# Changing an antibody Fv against a BrnT family toxin

The target is a BrnT family toxin from Sphingobium fuliginis.

Target sequence: MEVESDPAKDATNIAKHGVSLQAAERFDWDTALVVEDDRFDYGEMRFYAVGYIGDRLHTLIYADGSHEDAVRAISLWPSTRAEVKRYEA

Starting Fv, numbered sequentially along each chain: VH: QVQLVESGGGVVQPGRSLRLSCAASGFTFSDYGMHWVRQAPGKGLEWVAVMWFDESKKDYVDSVKGRFTISRDNSKNTLYLQMNRLRAEDTAVYYCARASGGSDDDDDYRKDYGMDVWGQGTTVTVSS VL: DIQMTQSPSSLSASVGDRVTITCRASQGIFVFLGWYQQKPGKAPKRLIYAADQLESGVPSRFSGSGSGTEFTLTISSVQPEDFVTYYCLQGRGIPLTFGGGTKVEIK

Backbone model:
């Protein structure tokens, strides 16, 4: 899965969460919990995903990328305790 | 500094109309969705309506559909609720609230739900 | 529609007590739950977002837990200003729905 991202958003994500959006290239899609993110009307289909990067769970907000094998990473952070609990339920 | 101020409440008879306003300041109004929430006397909170920052997109609780219209004027930083065919059960304090997670916030997408700023409320009383 | 069942509807406590308030959703809402405090005559104020994330400026005695369908607000040592009403709100889907509220009263 190729990861596309806005460089300005990547810089903000690193400053806020200590993680580059490019780390989503190592996201384990096979075991991820993915739900449609309809908390807002974003004007596009967005997804809320919890999955492993290495041995740590991370939460990724993403949308479809520019082509069929790409996603656009919007935000990425180490999963919260509640998100981990939901993943492990 | 971020502030919402409701106005336009009052006492009206059943079947009449009333228009509420919510003046916003201290943030980029057009970047945020906005909600109306009401609270009947001595009762809990009830979500009423949302207006997304795309002005064409709005939703309502079923009990007000077809009677209430949410709208906004981004040039005046103002949210509105037009309330038609008012009923006694519409009697409440009406709050406007800012949807959490606007596009100019701190990019904390964990906050992208609910309401982070509330006005003081305006009281609507529907009685004969 | 997602219904939120909040319990208890009221409770009595002494200053320093641990207080626990529960919300149950009628269907899964992942972590999309907030907790709100409302003082008499005032607008609600958000305390917790995303089930367990503390809003800035909220005292650390407040904490949230849970995911999916069952969520808890805990006040580890209730203070005099905490004897007010609390609501949960699900943000998973429209219509947004509040729990029925919990009034925390001084014993």
């Amino acid at each position: 899965m190729e990861v596309e991202s806005d460089p300005a958003k990547d810089a903000t994500n690193i400053a806020k969460h200590g993680v580059s959006l490019q780390a989503a290239e190592r996201f384990d899609w096979d075991t991820a919990l993915v739900v449609e993110d309809d908390r807002f009307d974003y004007g596009e289909m967005r997804f809320y995903a919890v999955g492993y990067i290495g041995d740590r769970l991370h939460t990724l907000i993403y949308a479809d990328g520019s082509h069929e094998d790409a996603v656009r990473a919007i935000s990425l952070w180490p999963s919260t305790r509640a998100e981990v609990k939901r993943y492990e339920a | 500094q971020v502030q919402l101020v409701e106005s336009g409440g009052g006492v009206v008879q059943p079947g009449r109309s009333l228009r509420l306003s919510c003046a916003a300041s201290g943030f980029t109004f057009s970047d945020y969705g906005m909600h109306w929430v009401r609270q009947a006397p001595g009762k809990g909170l009830e979500w009423v309506a949302v207006m997304w920052f795309d002005e064409s997109k709005k939703d309502y609780v079923d009990s007000v559909k077809g009677r209430f219209t949410i709208s906004r004027d981004n040039s005046k930083n103002t949210l509105y609720l037009q309330m038609n065919r008012l009923r006694a059960e519409d009697t409440a304090v009406y709050y406007c609230a800012r949807a959490s997670g606007g596009s100019d916030d701190d990019d904390d997408y964990r906050k992208d739900y609910g309401m982070d700023v509330w006005g003081q409320g305006t009281t609507v009383t529907v009685s004969s | 529609d997602i219904q939120m069942t909040q319990s208890p509807s009221s409770l009595s406590a002494s200053v320093g007590d641990r207080v626990t308030i529960t919300c149950r959703a009628s269907q899964g809402i992942f972590v999309f739950l907030g907790w709100y405090q409302q003082k008499p005559g005032k607008a609600p104020k958000r305390l917790i977002y995303a089930a367990d994330q503390l809003e800035s400026g909220v005292p650390s005695r407040f904490s949230g837990s849970g995911s999916g369908t069952e969520f808890t607000l805990t006040i580890s040592s209730v203070q005099p200003e905490d004897f007010v009403t609390y609501y949960c709100l699900q943000g998973r889907g429209i219509p947004l729905t509040f729990g029925g509220g919990t009034k925390v009263e001084i014993k």

All structures and effects on binding described here are computational predictions, not measurements.

## Step 1: heavy K57->N, light F30->S and light Q53->E

With heavy K57->N, light F30->S and light Q53->E, the Fv is predicted to bind far worse than the starting design, which remains the baseline. Originally, heavy K57 in CDR-H2 forms a salt bridge with target D41. Light F30 in CDR-L1 rests against target Y48, V50 and R86, and light Q53 in CDR-L2 meets target T80.

The variant cannot be placed reliably on the target. Losing both a charge pair and an aromatic surface could explain this, but the changes cannot be judged separately.

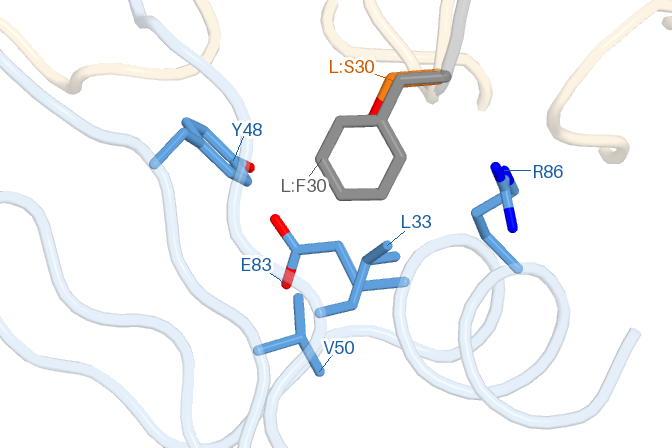
Light F30->S is overlaid on the earlier pose, with the old side chain gray, the new one orange and target residues, including Y48, V50 and R86, blue. Each close-up shows one of several predicted models, with close polar atoms joined by dashes; the description keeps to bonds found in a majority of the models.

## Step 2: light D52->M

Computed binding goes down sharply with light D52->M. In the baseline, this CDR-L2 aspartate lies against target A82 and hydrogen-bonds to its backbone. Methionine is longer and lacks the carboxylate for that bond, which may be why no dependable pose emerges. The aspartate stays.

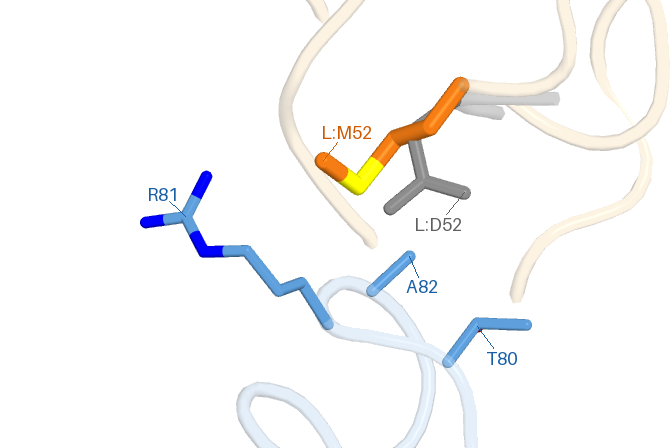
Light D52->M is shown beside target T80, R81 and A82.

## Step 3: heavy D107->E

Heavy D107->E leaves predicted affinity about the same. The aspartate, in CDR-H3, touches target T12. The longer glutamate keeps that contact, reaches target K16 and forms a salt bridge with target K9. The cost of desolvating and ordering flexible charged side chains may cancel the gain. The change is not kept.

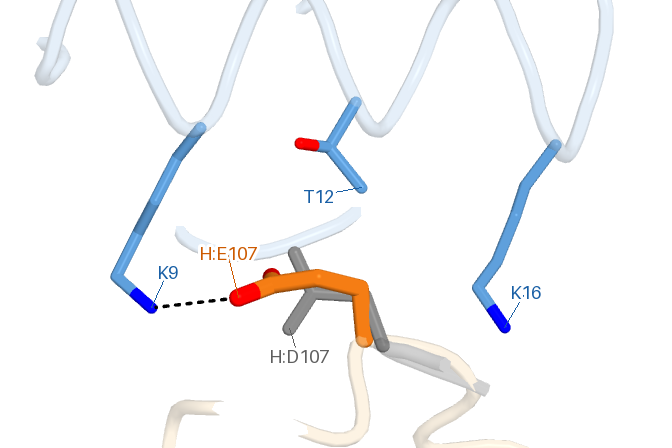
Heavy D107->E appears with target K9, T12 and K16.

## Step 4: light D52->F

Predicted affinity falls steeply with light D52->F, and the baseline stands. The aspartate's hydrogen bond to the backbone of target A82 is one that phenylalanine cannot make, and the variant's placement is uncertain. A flexible hydrophobic side chain and an aromatic one fare alike, suggesting that this site needs a small polar acceptor.

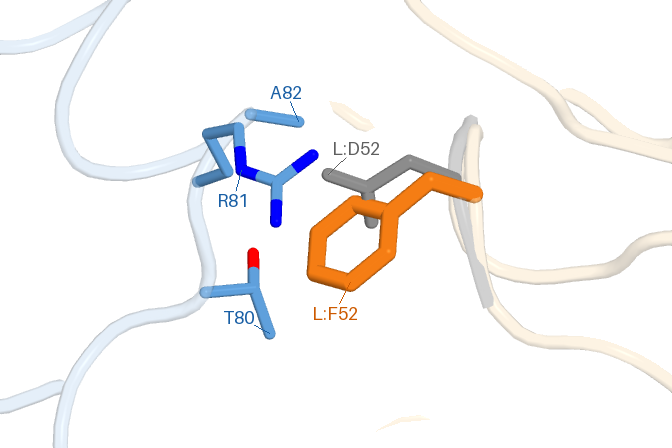
Light D52->F is superimposed on the earlier pose near target T80, R81 and A82.

## Step 5: light Q53->D

The Fv carrying light Q53->D is predicted to bind worse. Glutamine sits against target T80, whereas the shorter aspartate hardly reaches it. A new backbone hydrogen bond between heavy D107 and target K16 does not compensate. Reduced packing, or an extra negative charge beside light D52, may be responsible. Glutamine is retained.

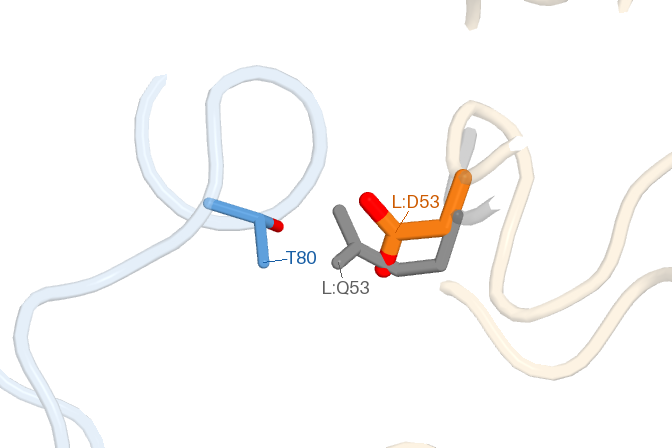
Light Q53->D is drawn next to target T80.

## Step 6: heavy W52->L, heavy S100->L and light F32->E

Combining heavy W52->L, heavy S100->L and light F32->E sends computed binding far down. In the baseline, heavy W52 in CDR-H2 covers target F40 and D41, and light F32 in CDR-L1 lies against target R39 and Y48. Heavy S100 in CDR-H3 makes no lasting contact.

The variant yields no trustworthy pose and is dropped. Removing aromatic surfaces from both chains is a plausible cause, although an effect of heavy L100 on loop shape cannot be excluded.

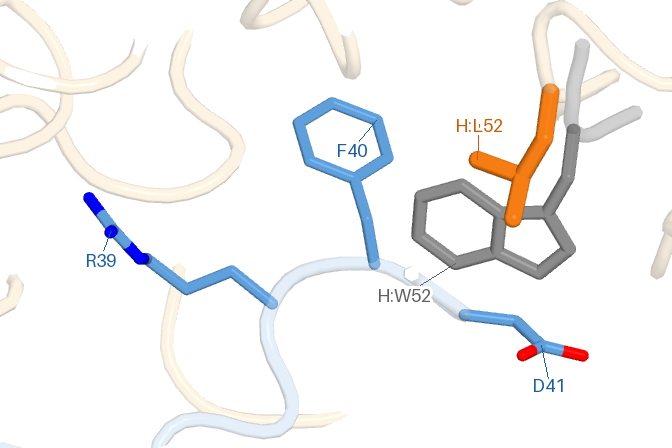
Heavy W52->L is shown with target R39, F40 and D41.

## Step 7: heavy D106->S

Computed binding is essentially unchanged by heavy D106->S. Neither residue at this CDR-H3 position engages the target consistently in this comparison, which fits the result. Nearby, heavy D104 gains a backbone hydrogen bond to target K9 without evident benefit. The baseline keeps its aspartate.

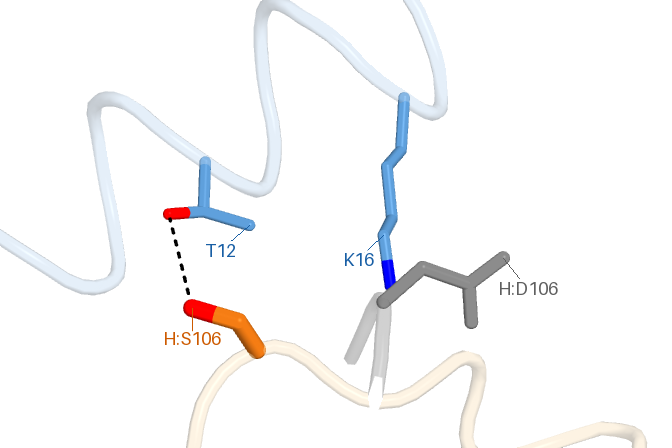
Heavy D106->S is seen near target T12 and K16, with the old binder laid onto the new pose.

## Step 8: light F32->H

With light F32->H, predicted affinity falls, so phenylalanine stays. Both rings contact target R39 and Y48, and the contacts alone do not explain the difference. Histidine is more polar and may be less suited to lying against a tyrosine ring and the hydrocarbon part of an arginine.

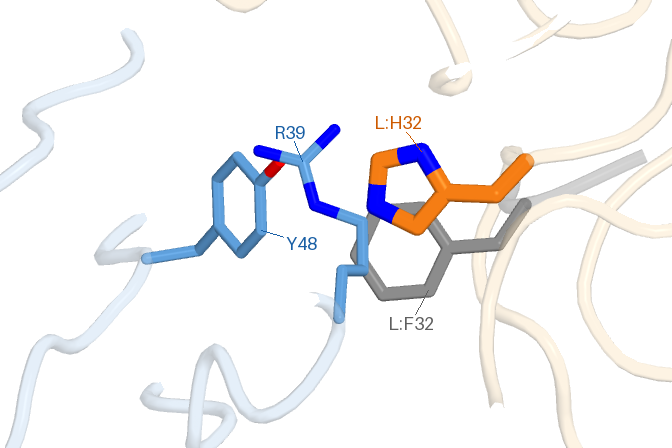
Light F32->H appears beside target R39 and Y48.

## Step 9: heavy D107->Y, heavy D108->S and light R92->Y

The variant with heavy D107->Y, heavy D108->S and light R92->Y is predicted to bind worse and is set aside. Heavy D107 and D108 touch target T12 and K16 respectively, while their replacements hold no stable contact. In CDR-L3, the salt bridge from light R92 to target D38 gives way to a tyrosine that only grazes target R39.

The pose also shifts. Heavy F53 meets target Y42, heavy K111 meets target Y48 and light F30 meets target V35, but heavy K57 loses its salt bridge to target D41. The new packing apparently cannot make up for the lost charge pairing.

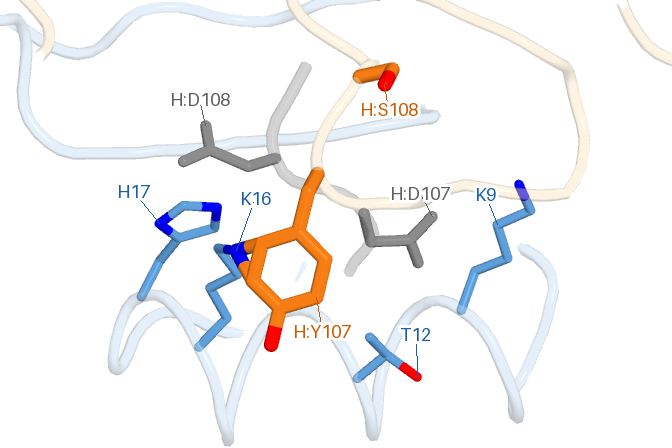
Heavy D107->Y and D108->S are shown with target K9, T12, K16 and H17.

## Step 10: heavy G101->D, D107->L and R110->E

Computed binding goes down when CDR-H3 receives heavy G101->D, D107->L and R110->E. Heavy position 101 only brushes target F40 before and after. Heavy position 107 moves from target T12 to Y42, and heavy position 110 trades packing against target W77 for a salt bridge with target K16.

Arginine can lie favorably against a tryptophan ring, so that trade may be costly, though this step does not isolate it. The baseline is unchanged.

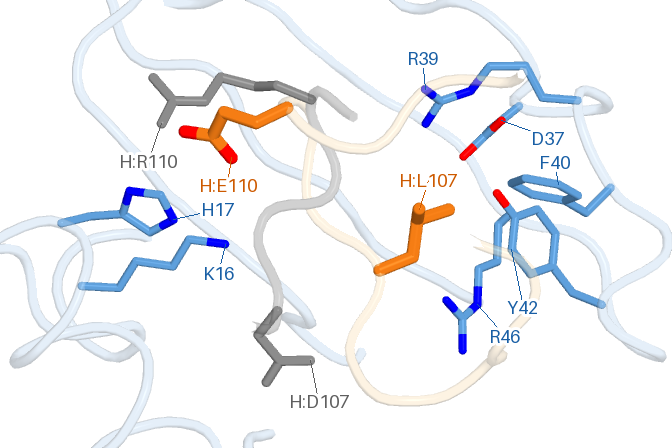
Heavy D107->L and R110->E appear near target K16, F40 and Y42, with the old binder laid onto the new pose.

## Step 11: heavy R110->D, light F30->Y and light Q53->E

Predicted affinity falls with heavy R110->D, light F30->Y and light Q53->E, and none is kept. Heavy D110 still touches target W77 and adds a backbone hydrogen bond to target R39. Light Y30 retains target R86 but exchanges target Y48 and V50 for V35. Light E53 keeps only a faint contact with target T80.

As the Fv repositions, heavy K111 reaches target W77 while heavy Y109 leaves it. Heavy Y113 parts from target R39, and the salt bridge from heavy K57 to target D41 breaks. The loss may reflect this broad rearrangement more than any single contact.

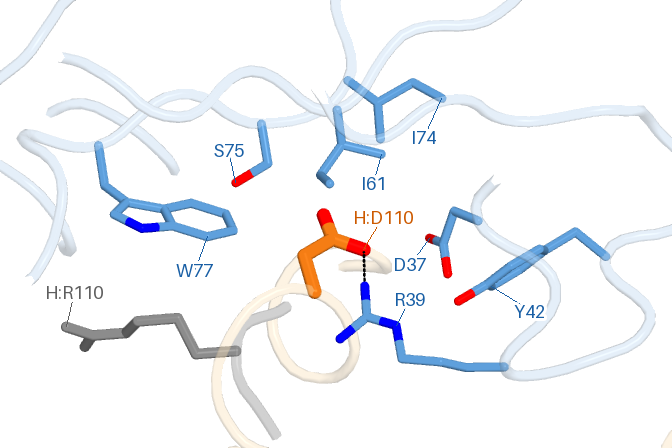
Heavy R110->D is drawn among target residues including R39, Y42 and W77.

## Step 12: heavy Y113->F

With heavy Y113->F, predicted affinity rises, and the variant becomes the baseline. This CDR-H3 ring lies against target R39 both before and after, so the contacts offer no clear explanation. Only the hydroxyl is removed, suggesting that it costs more to shield from water than it returns in hydrogen bonding.

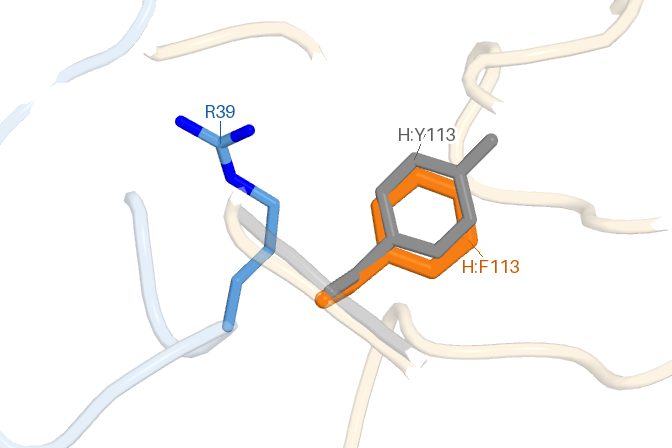
Heavy Y113->F is shown beside target R39.

## Step 13: light F32->L

The Fv with light F32->L is predicted to bind about as well as the new baseline, and the change is not adopted. Leucine preserves the contacts with target R39 and Y48, although heavy D112 loses its hydrogen bond to target Y42. Since leucine is tolerated where histidine is not, nonpolar character seems to matter more here than a ring.

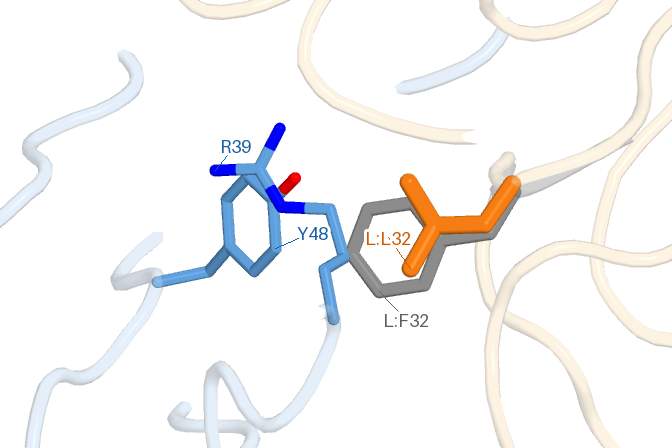
Light F32->L is drawn with target R39 and Y48.

## Step 14: heavy G33->F, heavy D112->Y and light G91->E

Computed binding goes up with heavy G33->F, heavy D112->Y and light G91->E, and all three enter the baseline. In CDR-H1, heavy F33 reaches target F40, where glycine makes no lasting contact. In CDR-H3, heavy Y112 gives up the aspartate's hydrogen bond to target Y42 and only skims target R39 and Y42. Light position 91 in CDR-L3 stays at the fringe of target R39.

Elsewhere, heavy F113 gains contact with target F40 and heavy Y109 with target Y48. Heavy Y109 loses its backbone hydrogen bond to target R39, and heavy K57 no longer rests on target D41. Added aromatic packing plausibly outweighs these losses, but the credit belongs to the changes as a group.

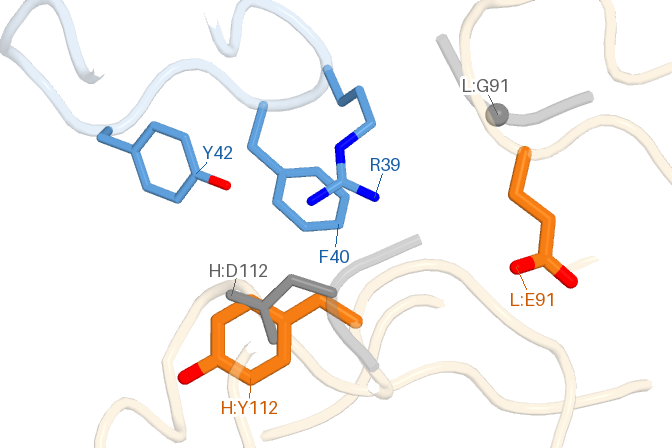
Heavy D112->Y and light G91->E appear with target R39, F40 and Y42.

## Step 15: heavy F33->G, heavy R110->D and light L96->F

After heavy F33->G, heavy R110->D and light L96->F, the Fv is predicted to bind far worse, so the baseline holds. Heavy position 33 loses target F40, and heavy position 110 loses target W77. In CDR-L3, light F96 makes a glancing contact with target R39, where leucine has no regular partner.

Heavy Y109 also loses its hydrogen bond to target D37 and its packing against target Y48. Uncovering the target's aromatic residues probably contributes, though the share of each change is unknown.

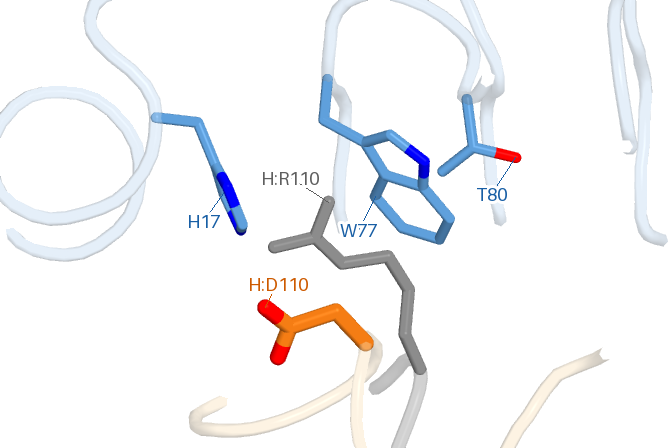
Heavy R110->D is shown near target H17, W77 and T80.

## The final design

The best design is the baseline from step 14, which is predicted to bind far better than the start. It carries heavy G33->F, D112->Y and Y113->F, together with light G91->E.

Final sequence: VH: QVQLVESGGGVVQPGRSLRLSCAASGFTFSDYFMHWVRQAPGKGLEWVAVMWFDESKKDYVDSVKGRFTISRDNSKNTLYLQMNRLRAEDTAVYYCARASGGSDDDDDYRKYFGMDVWGQGTTVTVSS VL: DIQMTQSPSSLSASVGDRVTITCRASQGIFVFLGWYQQKPGKAPKRLIYAADQLESGVPSRFSGSGSGTEFTLTISSVQPEDFVTYYCLQERGIPLTFGGGTKVEIK

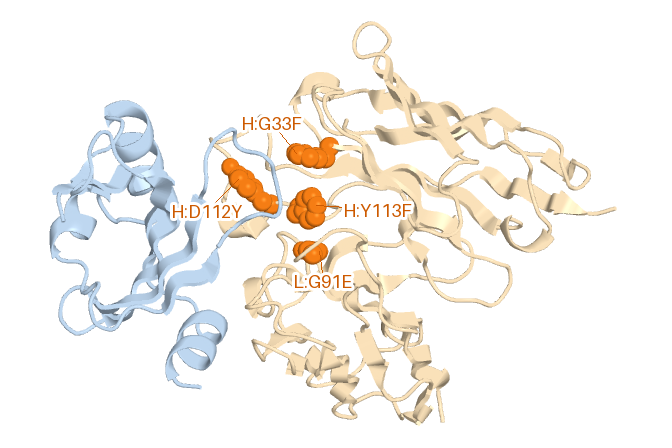
The final complex shows the target in pale blue and the binder in pale orange, with side chains that differ from the start as orange spheres.

## What this target wants from a binder

The predictions favor nonpolar cover for the target's aromatic residues. Heavy F33 and F113 meet target F40, with phenylalanine preferred to tyrosine at heavy 113. Heavy Y109 lies against target Y48, I61 and W77 while hydrogen-bonding to target D37 and Y42, and heavy R110 also covers target W77. Light F30 spans target V35, Y48, V50 and R86. Light position 32 suits a hydrophobic side chain, either phenylalanine or leucine, against target R39 and Y48.

Around this core, the predictions favor aspartate at light 52 for the backbone of target A82, and glutamine at light 53 against target T80. In the final model, light R92 pairs with target D38, and the acidic stretch from heavy D105 to D107 engages target K9, K16 and R46.

The clearest things to avoid are bulky hydrophobic residues at light 52, aspartate at light 53 and histidine at light 32. Acidic residues at heavy 110 and replacements of light F30, light R92 or heavy W52 also accompany lower computed binding, but appear only alongside other changes. On this surface, an extra salt bridge or hydrogen bond does not by itself ensure higher predicted affinity.